Designing a minibinder against an AbiEi antitoxin domain protein

The target is a bacterial AbiEi antitoxin C-terminal domain-containing protein.

Target sequence: MNNKEKIRISNIEKTIIDCLTYPRYCGGITEIAKGIWIVKDKLDYKTLLNYVNRQNKNVVAKRLGYLLELLNIGDSNIILGLKKYVRDRYDLFDPTLSVKRIDRNSWRLIDNVGQKQIKNIIRF

Starting binder sequence: SLLEELEKMLGDLKKRVKSLGKNDKVIAGQDVPDNDDNYFLLVEVTIKGKTKVYDLVSEDGETREEFLKRAKKLLKKIEKKVKKN

This is the structural model for those sequences.
Amino acid sequence: MNNKEKIRISNIEKTIIDCLTYPRYCGGITEIAKGIWIVKDKLDYKTLLNYVNRQNKNVVAKRLGYLLELLNIGDSNIILGLKKYVRDRYDLFDPTLSVKRIDRNSWRLIDNVGQKQIKNIIRF
Amino acid sequence: SLLEELEKMLGDLKKRVKSLGKNDKVIAGQDVPDNDDNYFLLVEVTIKGKTKVYDLVSEDGETREEFLKRAKKLLKKIEKKVKKN
């Protein structure tokens, strides 16, 4: 463990958005979900949405919104704000994993991770 | 390239269906990477409130070129079905 890494991640909202943009640098969607769950009580959802809006990348907004719903966190304001990014395109949920079966959802993501794997995070 | 041809066919299909009516649309996704052997194509077509879903996932041992040819064949089939309506 090193103090420089702790200092660099003091902006947890920005870190989450960067990871959702480039999941391969953060170990994939499951690891990102675990990170969100660990810090869930410290998240500022207005700040998260503001970072998403500034970045303006549809796939990042969709990944975040789907994760928030699966983890049962966030509020109606951030969910509604993120839903505005859903367009006429399906995107891959985790670009670090292959697709074995097409599993669609209302966020127009192809869920190649599995809802149970993400929801199991909240057991503990 | 075959991938560029597939992407153009998808774009043309999207434009054709959108021109049929305000609520008619195609929603698609694909991933056909150079450095992996797992490929997919998903095409969701909504016409007159009815949605049909077409998909392909790569088969064991299928090359990228073989998958892209199957994908283009599927898009041609979808286009024919759209023209019949």
């Amino acid at each position: 463990m090193n103090n420089k890494e702790k200092i660099r991640i003091s902006n947890i909202e920005k870190t989450i958005i960067d990871c959702l943009t480039y999941p391969r640098y953060c170990g994939g969607i499951t690891e990102i979900a675990k990170g969100i769950w660990i810090v869930k009580d410290k998240l500022d959802y207005k700040t998260l949405l503001n970072y998403v809006n500034r970045q303006n990348k549809n796939v990042v907004a969709k990944r975040l919104g789907y994760l928030l719903e699966l983890l049962n966190i966030g509020d109606s304001n951030i969910i509604l704000g993120l839903k505005k990014y859903v367009r006429d395109r399906y995107d891959l949920f985790d670009p670090t994993l292959s697709v074995k079966r097409i599993d669609r959802n209302s966020w127009r993501l192809i869920d190649n991770v599995g809802q149970k794997q993400i929801k199991n995070i909240i057991r503990f | 390239s075959l991938l560029e041809e597939l992407e153009k066919m998808l774009g043309d299909l999207k434009k054709r269906v959108k021109s049929l009516g305000k609520n008619d649309k195609v929603i698609a996704g694909q991933d056909v990477p150079d450095n992996d052997d797992n490929y997919f194509l998903l095409v969701e077509v909504t016409i007159k409130g009815k949605t049909k879903v077409y998909d392909l996932v790569s088969e064991d041992g299928e090359t990228r070129e073989e998958f892209l040819k199957r994908a283009k064949k599927l898009l041609k089939k979808i286009e024919k079905k759209v023209k019949k309506n």

All structures and outcomes here are computed predictions, and none has been confirmed by experiment.

What happens if we swap the binder's Lys25 to Arg and Val26 to Lys, both on its first strand? The pair is predicted to weaken binding and is dropped. Position 25 loses its salt bridge to target Asp88, position 26 still only grazes that residue, and binder Ile27 loses much of its packing. Neither swap can be blamed alone.

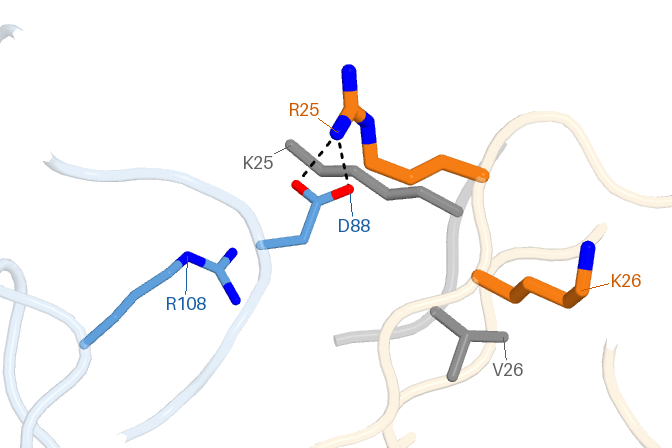
Lys25 to Arg and Val26 to Lys near target Asp88 and Arg108, with old side chains gray, new ones orange and target residues blue. Here and below, any dashes link polar atoms that lie close in one sampled model; only those that persist from model to model count as bonds in the text.

What about Asp37 to Pro, in a binder loop? It scores about level with the starting design, so Asp stays. Neither residue makes lasting contact with the target.

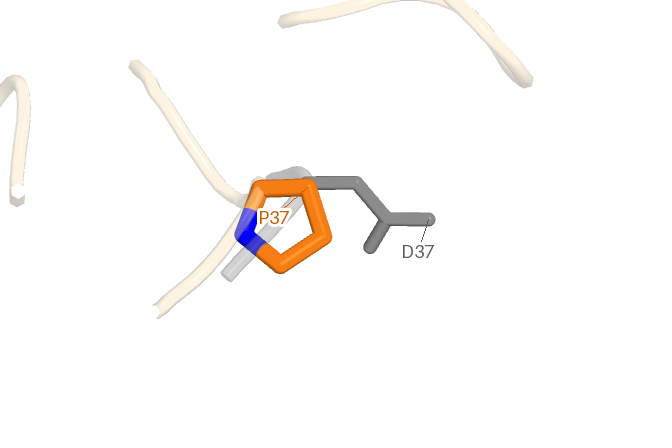
Asp37 to Pro, with no target residue close enough to draw.

How do the binder swaps Asn38 to Ser, in that loop, and Val57 to Phe, on the third strand, fare together? They score below the start. Position 38 trades contact with target Ser98 for a hydrogen bond to the Val99 backbone. Phe57 keeps target Ile102 but exchanges Lys100 for Val99, and binder Lys25 loses its salt bridge. This trial cannot separate the two effects.

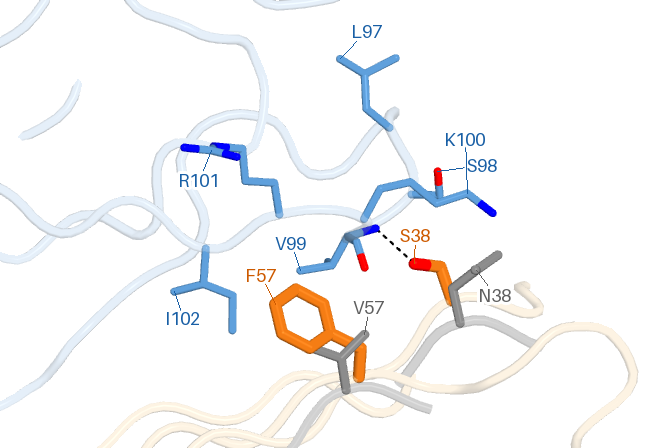
Val57 to Phe and Asn38 to Ser beside target Leu97 through Ile102.

What if the binder takes Ile27 to Glu with Val57 to Tyr? It becomes far less likely to bind, by the model. Ile27 lay against target Asp88, Arg89, Tyr90 and Arg108, and Val57 against Lys100 and Ile102. An acid near Asp88 may be repelled, but the variant cannot be placed reliably enough to tell.

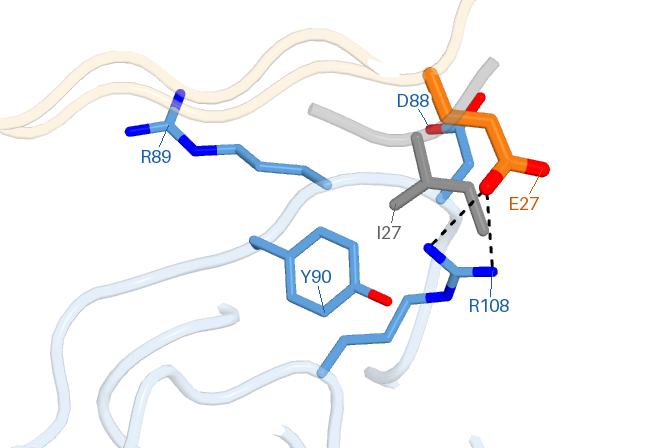
Ile27 to Glu among target Asp88, Arg89, Tyr90 and Arg108.

Does swapping binder Val26 to Asp matter? It is predicted to weaken binding greatly, leaving no dependable pose. Valine only brushed target Asp88, so lost packing explains little. Repulsion between the two acids or a disturbed strand is plausible, since aspartate suits strands poorly.

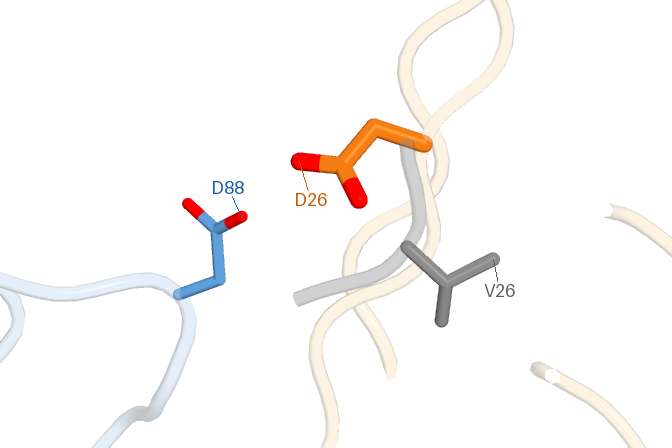
Val26 to Asp near target Asp88, with the variant laid onto the earlier pose.

What does Ala28 to Lys do, further along that binder strand? It scores below the start. Alanine made a backbone-to-backbone hydrogen bond with target Tyr90, whereas lysine forms a salt bridge with target Asp88. The binder shifts, its Gln30 reaching Tyr90 while its Lys25 and Ile27 leave Asp88. The new charge pair apparently does not repay the rearrangement.

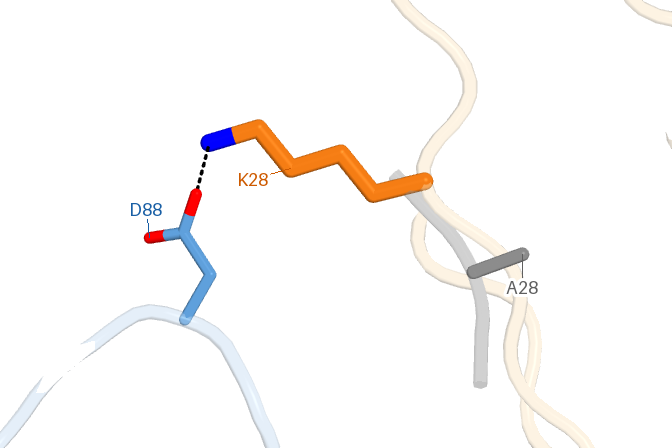
Ala28 to Lys near target Asp88, with the old binder laid onto the new pose.

And binder Ile27 to Leu? This is predicted to weaken binding. Leucine retains target Asp88, Tyr90 and Arg108 but loses Arg89, and the salt bridge from binder Lys25 disappears. The two side chains are the same size, so branching next to the backbone, which favors strands, may be what matters.

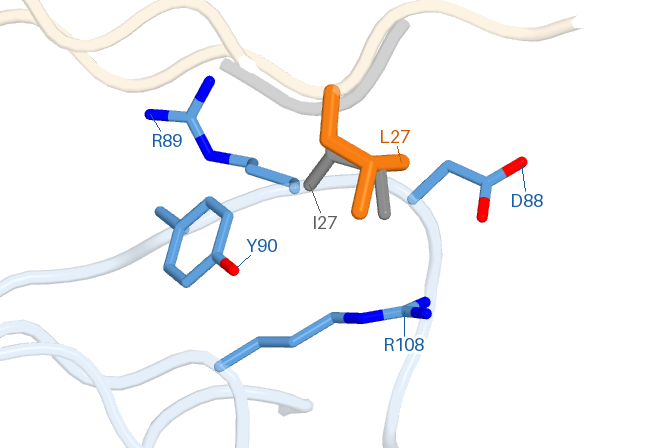
Ile27 to Leu among target Asp88, Arg89, Tyr90 and Arg108.

On the binder's second strand, what comes of Glu44 to Tyr? It scores far below the start, with no trustworthy placement. Glutamate rested against target Tyr90, hydrogen-bonded to it and formed a salt bridge with Arg104. A bulky, neutral ring probably cannot reproduce that arrangement.

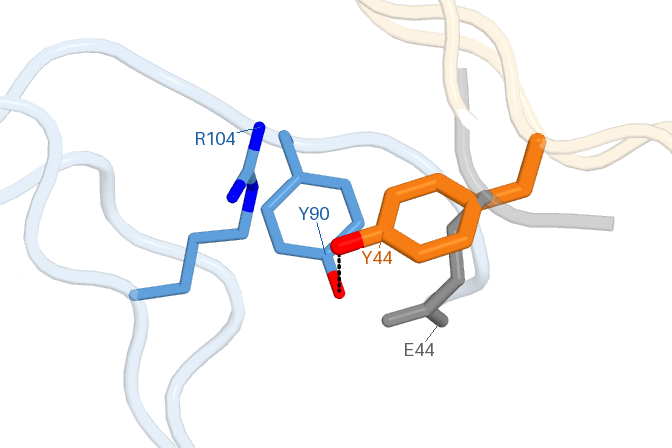
Glu44 to Tyr beside target Tyr90 and Arg104.

How does the binder respond to Glu44 to Leu with Val57 to Phe? It is far less likely to bind, by the model, and its position is uncertain. Leucine can make neither of glutamate's polar links to target Tyr90 and Arg104, though the larger ring at 57 may share the blame.

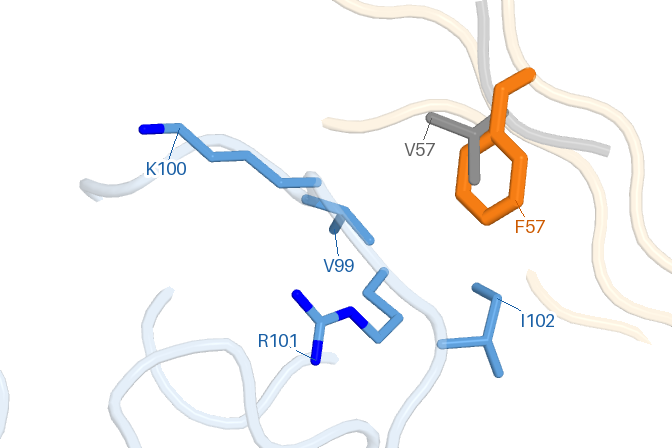
Val57 to Phe near target Val99 through Ile102, with the variant laid onto the earlier pose.

What would you expect from Thr63 to Ser, in a binder loop? Predicted binding is essentially unchanged, and neither side chain steadily touches the target. The start remains the best design so far.

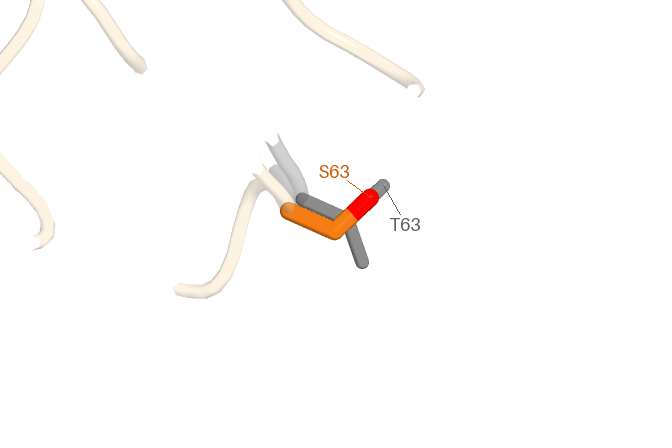
Thr63 to Ser, with no target residue close enough to draw.

What does binder Asn38 to Ser do alone? It is predicted to strengthen binding and is carried forward. Serine keeps the contact with target Ser98 and adds a hydrogen bond to the Val99 backbone, perhaps because its short side chain fits closer. This suggests that Phe57 was the liability when the two were paired.

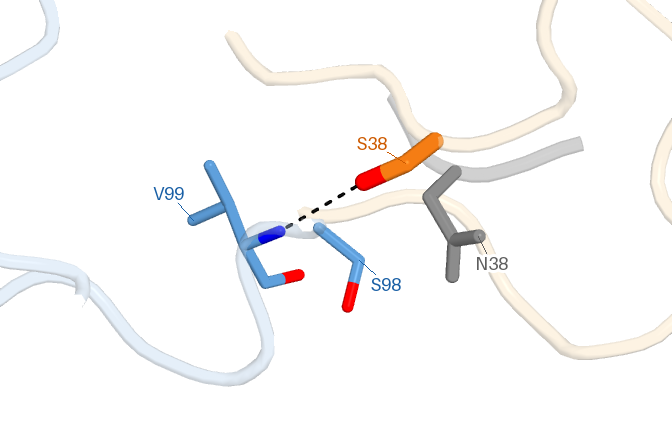
Asn38 to Ser beside target Ser98 and Val99.

From there, what follows from the binder swaps Lys25 to Leu and Glu44 to Asn? They score far below the best design so far. Leu25 makes no lasting contact, and Asn44 gives up the salt bridge to target Arg104, meeting Arg89 and the Tyr90 backbone instead. The binder shifts, its Asp36 reaching target Ser98 and Lys100 while its Ile27 loses most of its packing. The missing acid is a likely cause, though it is not isolated.

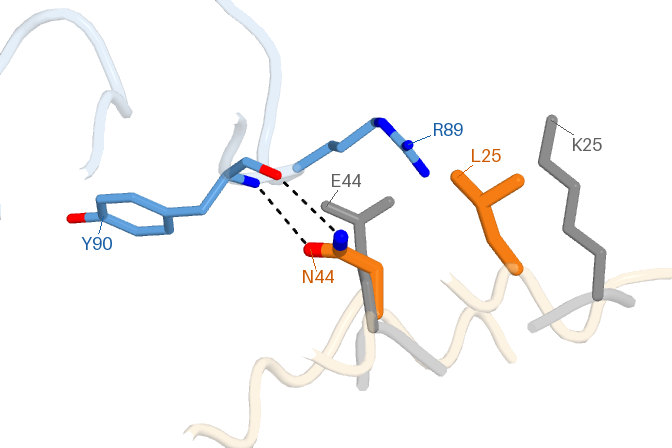
Glu44 to Asn and Lys25 to Leu with target Arg89 and Tyr90, the old binder laid onto the new pose.

What about Leu42 to Glu with Asp55 to Val, on the binder's second and third strands? Predicted binding weakens sharply, and no reliable pose emerges. Leu42 nestled among target Tyr90, Ile102, Arg104 and Ile110, while Asp55 touched Ile102. Burying a charge in that largely nonpolar patch is probably costly, but either swap could contribute.

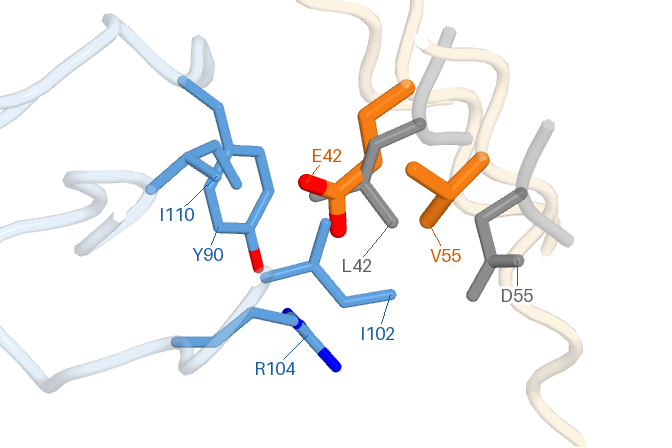
Leu42 to Glu and Asp55 to Val near target Tyr90, Ile102, Arg104 and Ile110.

How does binder Ser38 to Lys fare? It scores below the best design so far, so serine stays. Lysine still touches target Ser98 but lacks the hydrogen bond to Val99, supporting the idea that this bond is serine's advantage.

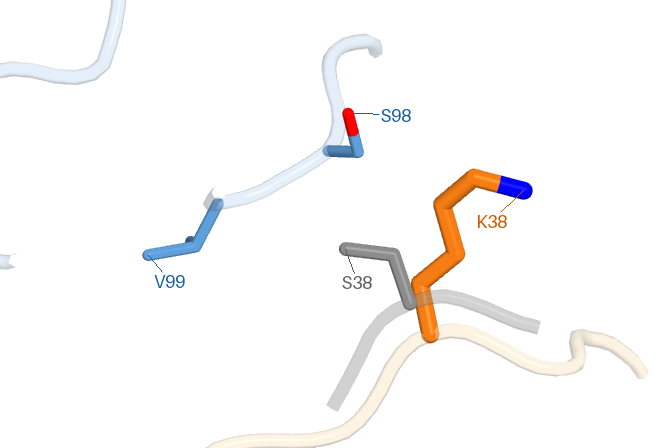
Ser38 to Lys beside target Ser98 and Val99.

What if the binder takes Ile27 to Val and Asp37 to Gly? It is more likely to bind, by the model, and both swaps are kept. Valine, branched like isoleucine, retains target Asp88, Arg89, Tyr90 and Arg108. Gly37 has no steady partner, and binder Leu42 loses target Ile110. These contacts do not explain the gain, and neither swap can claim it alone.

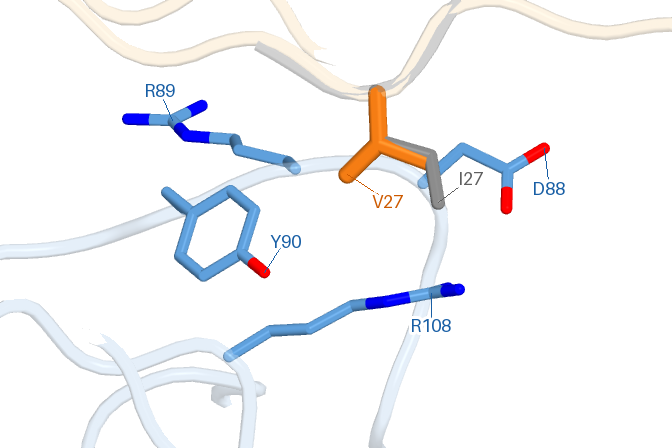
Ile27 to Val among target Asp88, Arg89, Tyr90 and Arg108.

Does binder Lys25 to Asn change things? It scores about even with the best design so far and is not adopted. A hydrogen bond replaces the salt bridge to target Asp88, while a positive charge near target Arg108 goes away. The two effects may cancel.

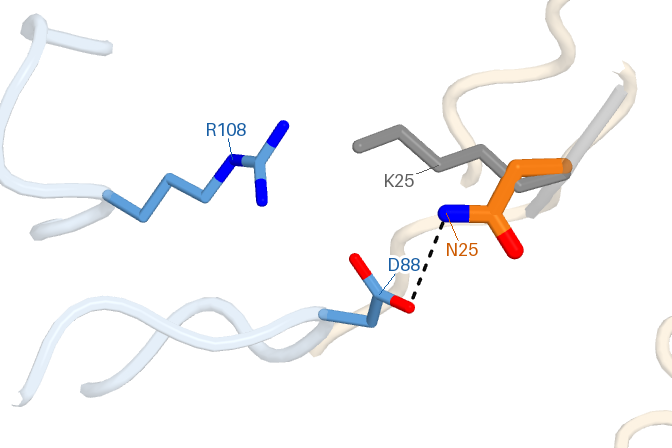
Lys25 to Asn near target Asp88 and Arg108.

What comes of Phe40 to Trp, on the binder's second strand? It is predicted to strengthen binding and is kept. Tryptophan holds phenylalanine's contacts with target Leu92, Val99, Ile102 and Ile110 and also reaches Tyr90. The larger ring probably covers this hydrophobic patch more fully.

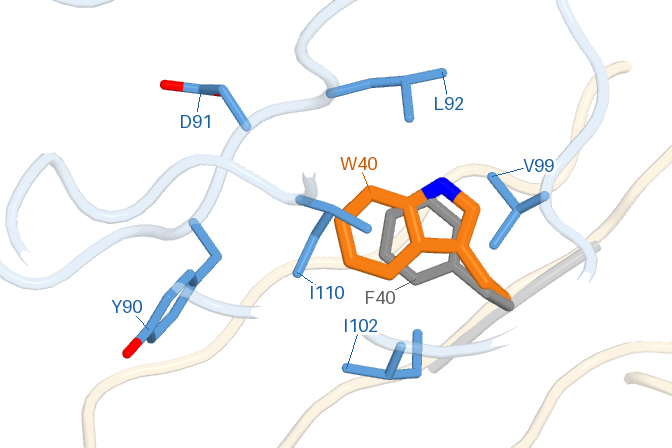
Phe40 to Trp among target Tyr90, Leu92, Val99, Ile102 and Ile110.

And binder Gly37 to Pro? It scores far below the best design so far, so glycine stays. Contacts offer no explanation, as neither residue steadily meets the target. Proline was neutral when it replaced aspartate in the starting design, so the loop, now carrying Ser38, may benefit from a shape that glycine allows.

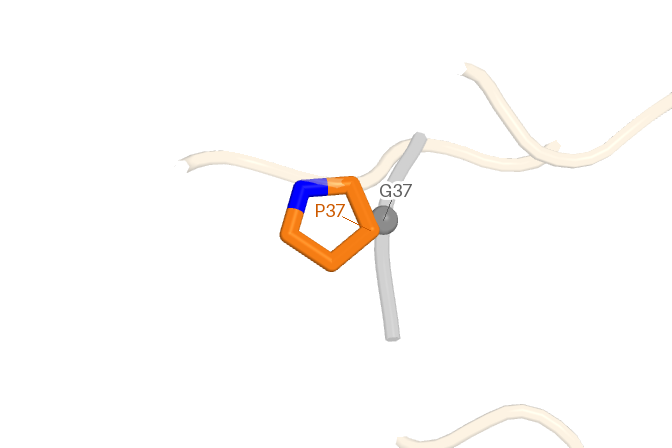
Gly37 to Pro, with no target residue close enough to draw.

The best design overall carries Ile27 to Val, Asp37 to Gly, Asn38 to Ser and Phe40 to Trp. It scores far above the start, and its interface is predicted with confidence.

Final binder sequence: SLLEELEKMLGDLKKRVKSLGKNDKVVAGQDVPDNDGSYWLLVEVTIKGKTKVYDLVSEDGETREEFLKRAKKLLKKIEKKVKKN

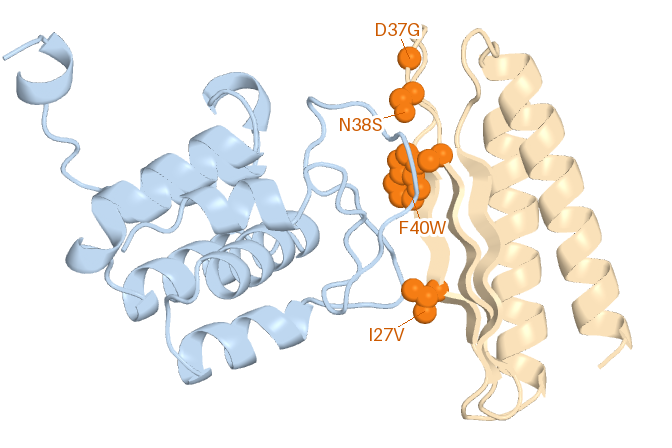
The final complex, with the target pale blue, the binder pale orange and side chains that differ from the start as orange spheres.

So what does this target want? The predictions favor binder strands laid against its loops, with a large aromatic at 40 and a nonpolar side chain at 42 covering the patch around target Tyr90 and Ile102. They favor binder Glu44 facing target Tyr90 and Arg104, since every variant replacing it scores far lower. On the binder's first strand, they prefer valine or isoleucine at 27 and alanine at 28, whose backbone bonds to target Tyr90, while 25 accepts lysine or asparagine. In the binder's loop, they favor Gly37 beside Ser38, which bonds to the backbone of target Val99.

The predictions argue against a charge at binder position 26, lysine at 28 or 38, and proline in place of Gly37. Acids at 27 or 42 and aromatics in place of Val57 also look unfavorable, though these appear only alongside other swaps.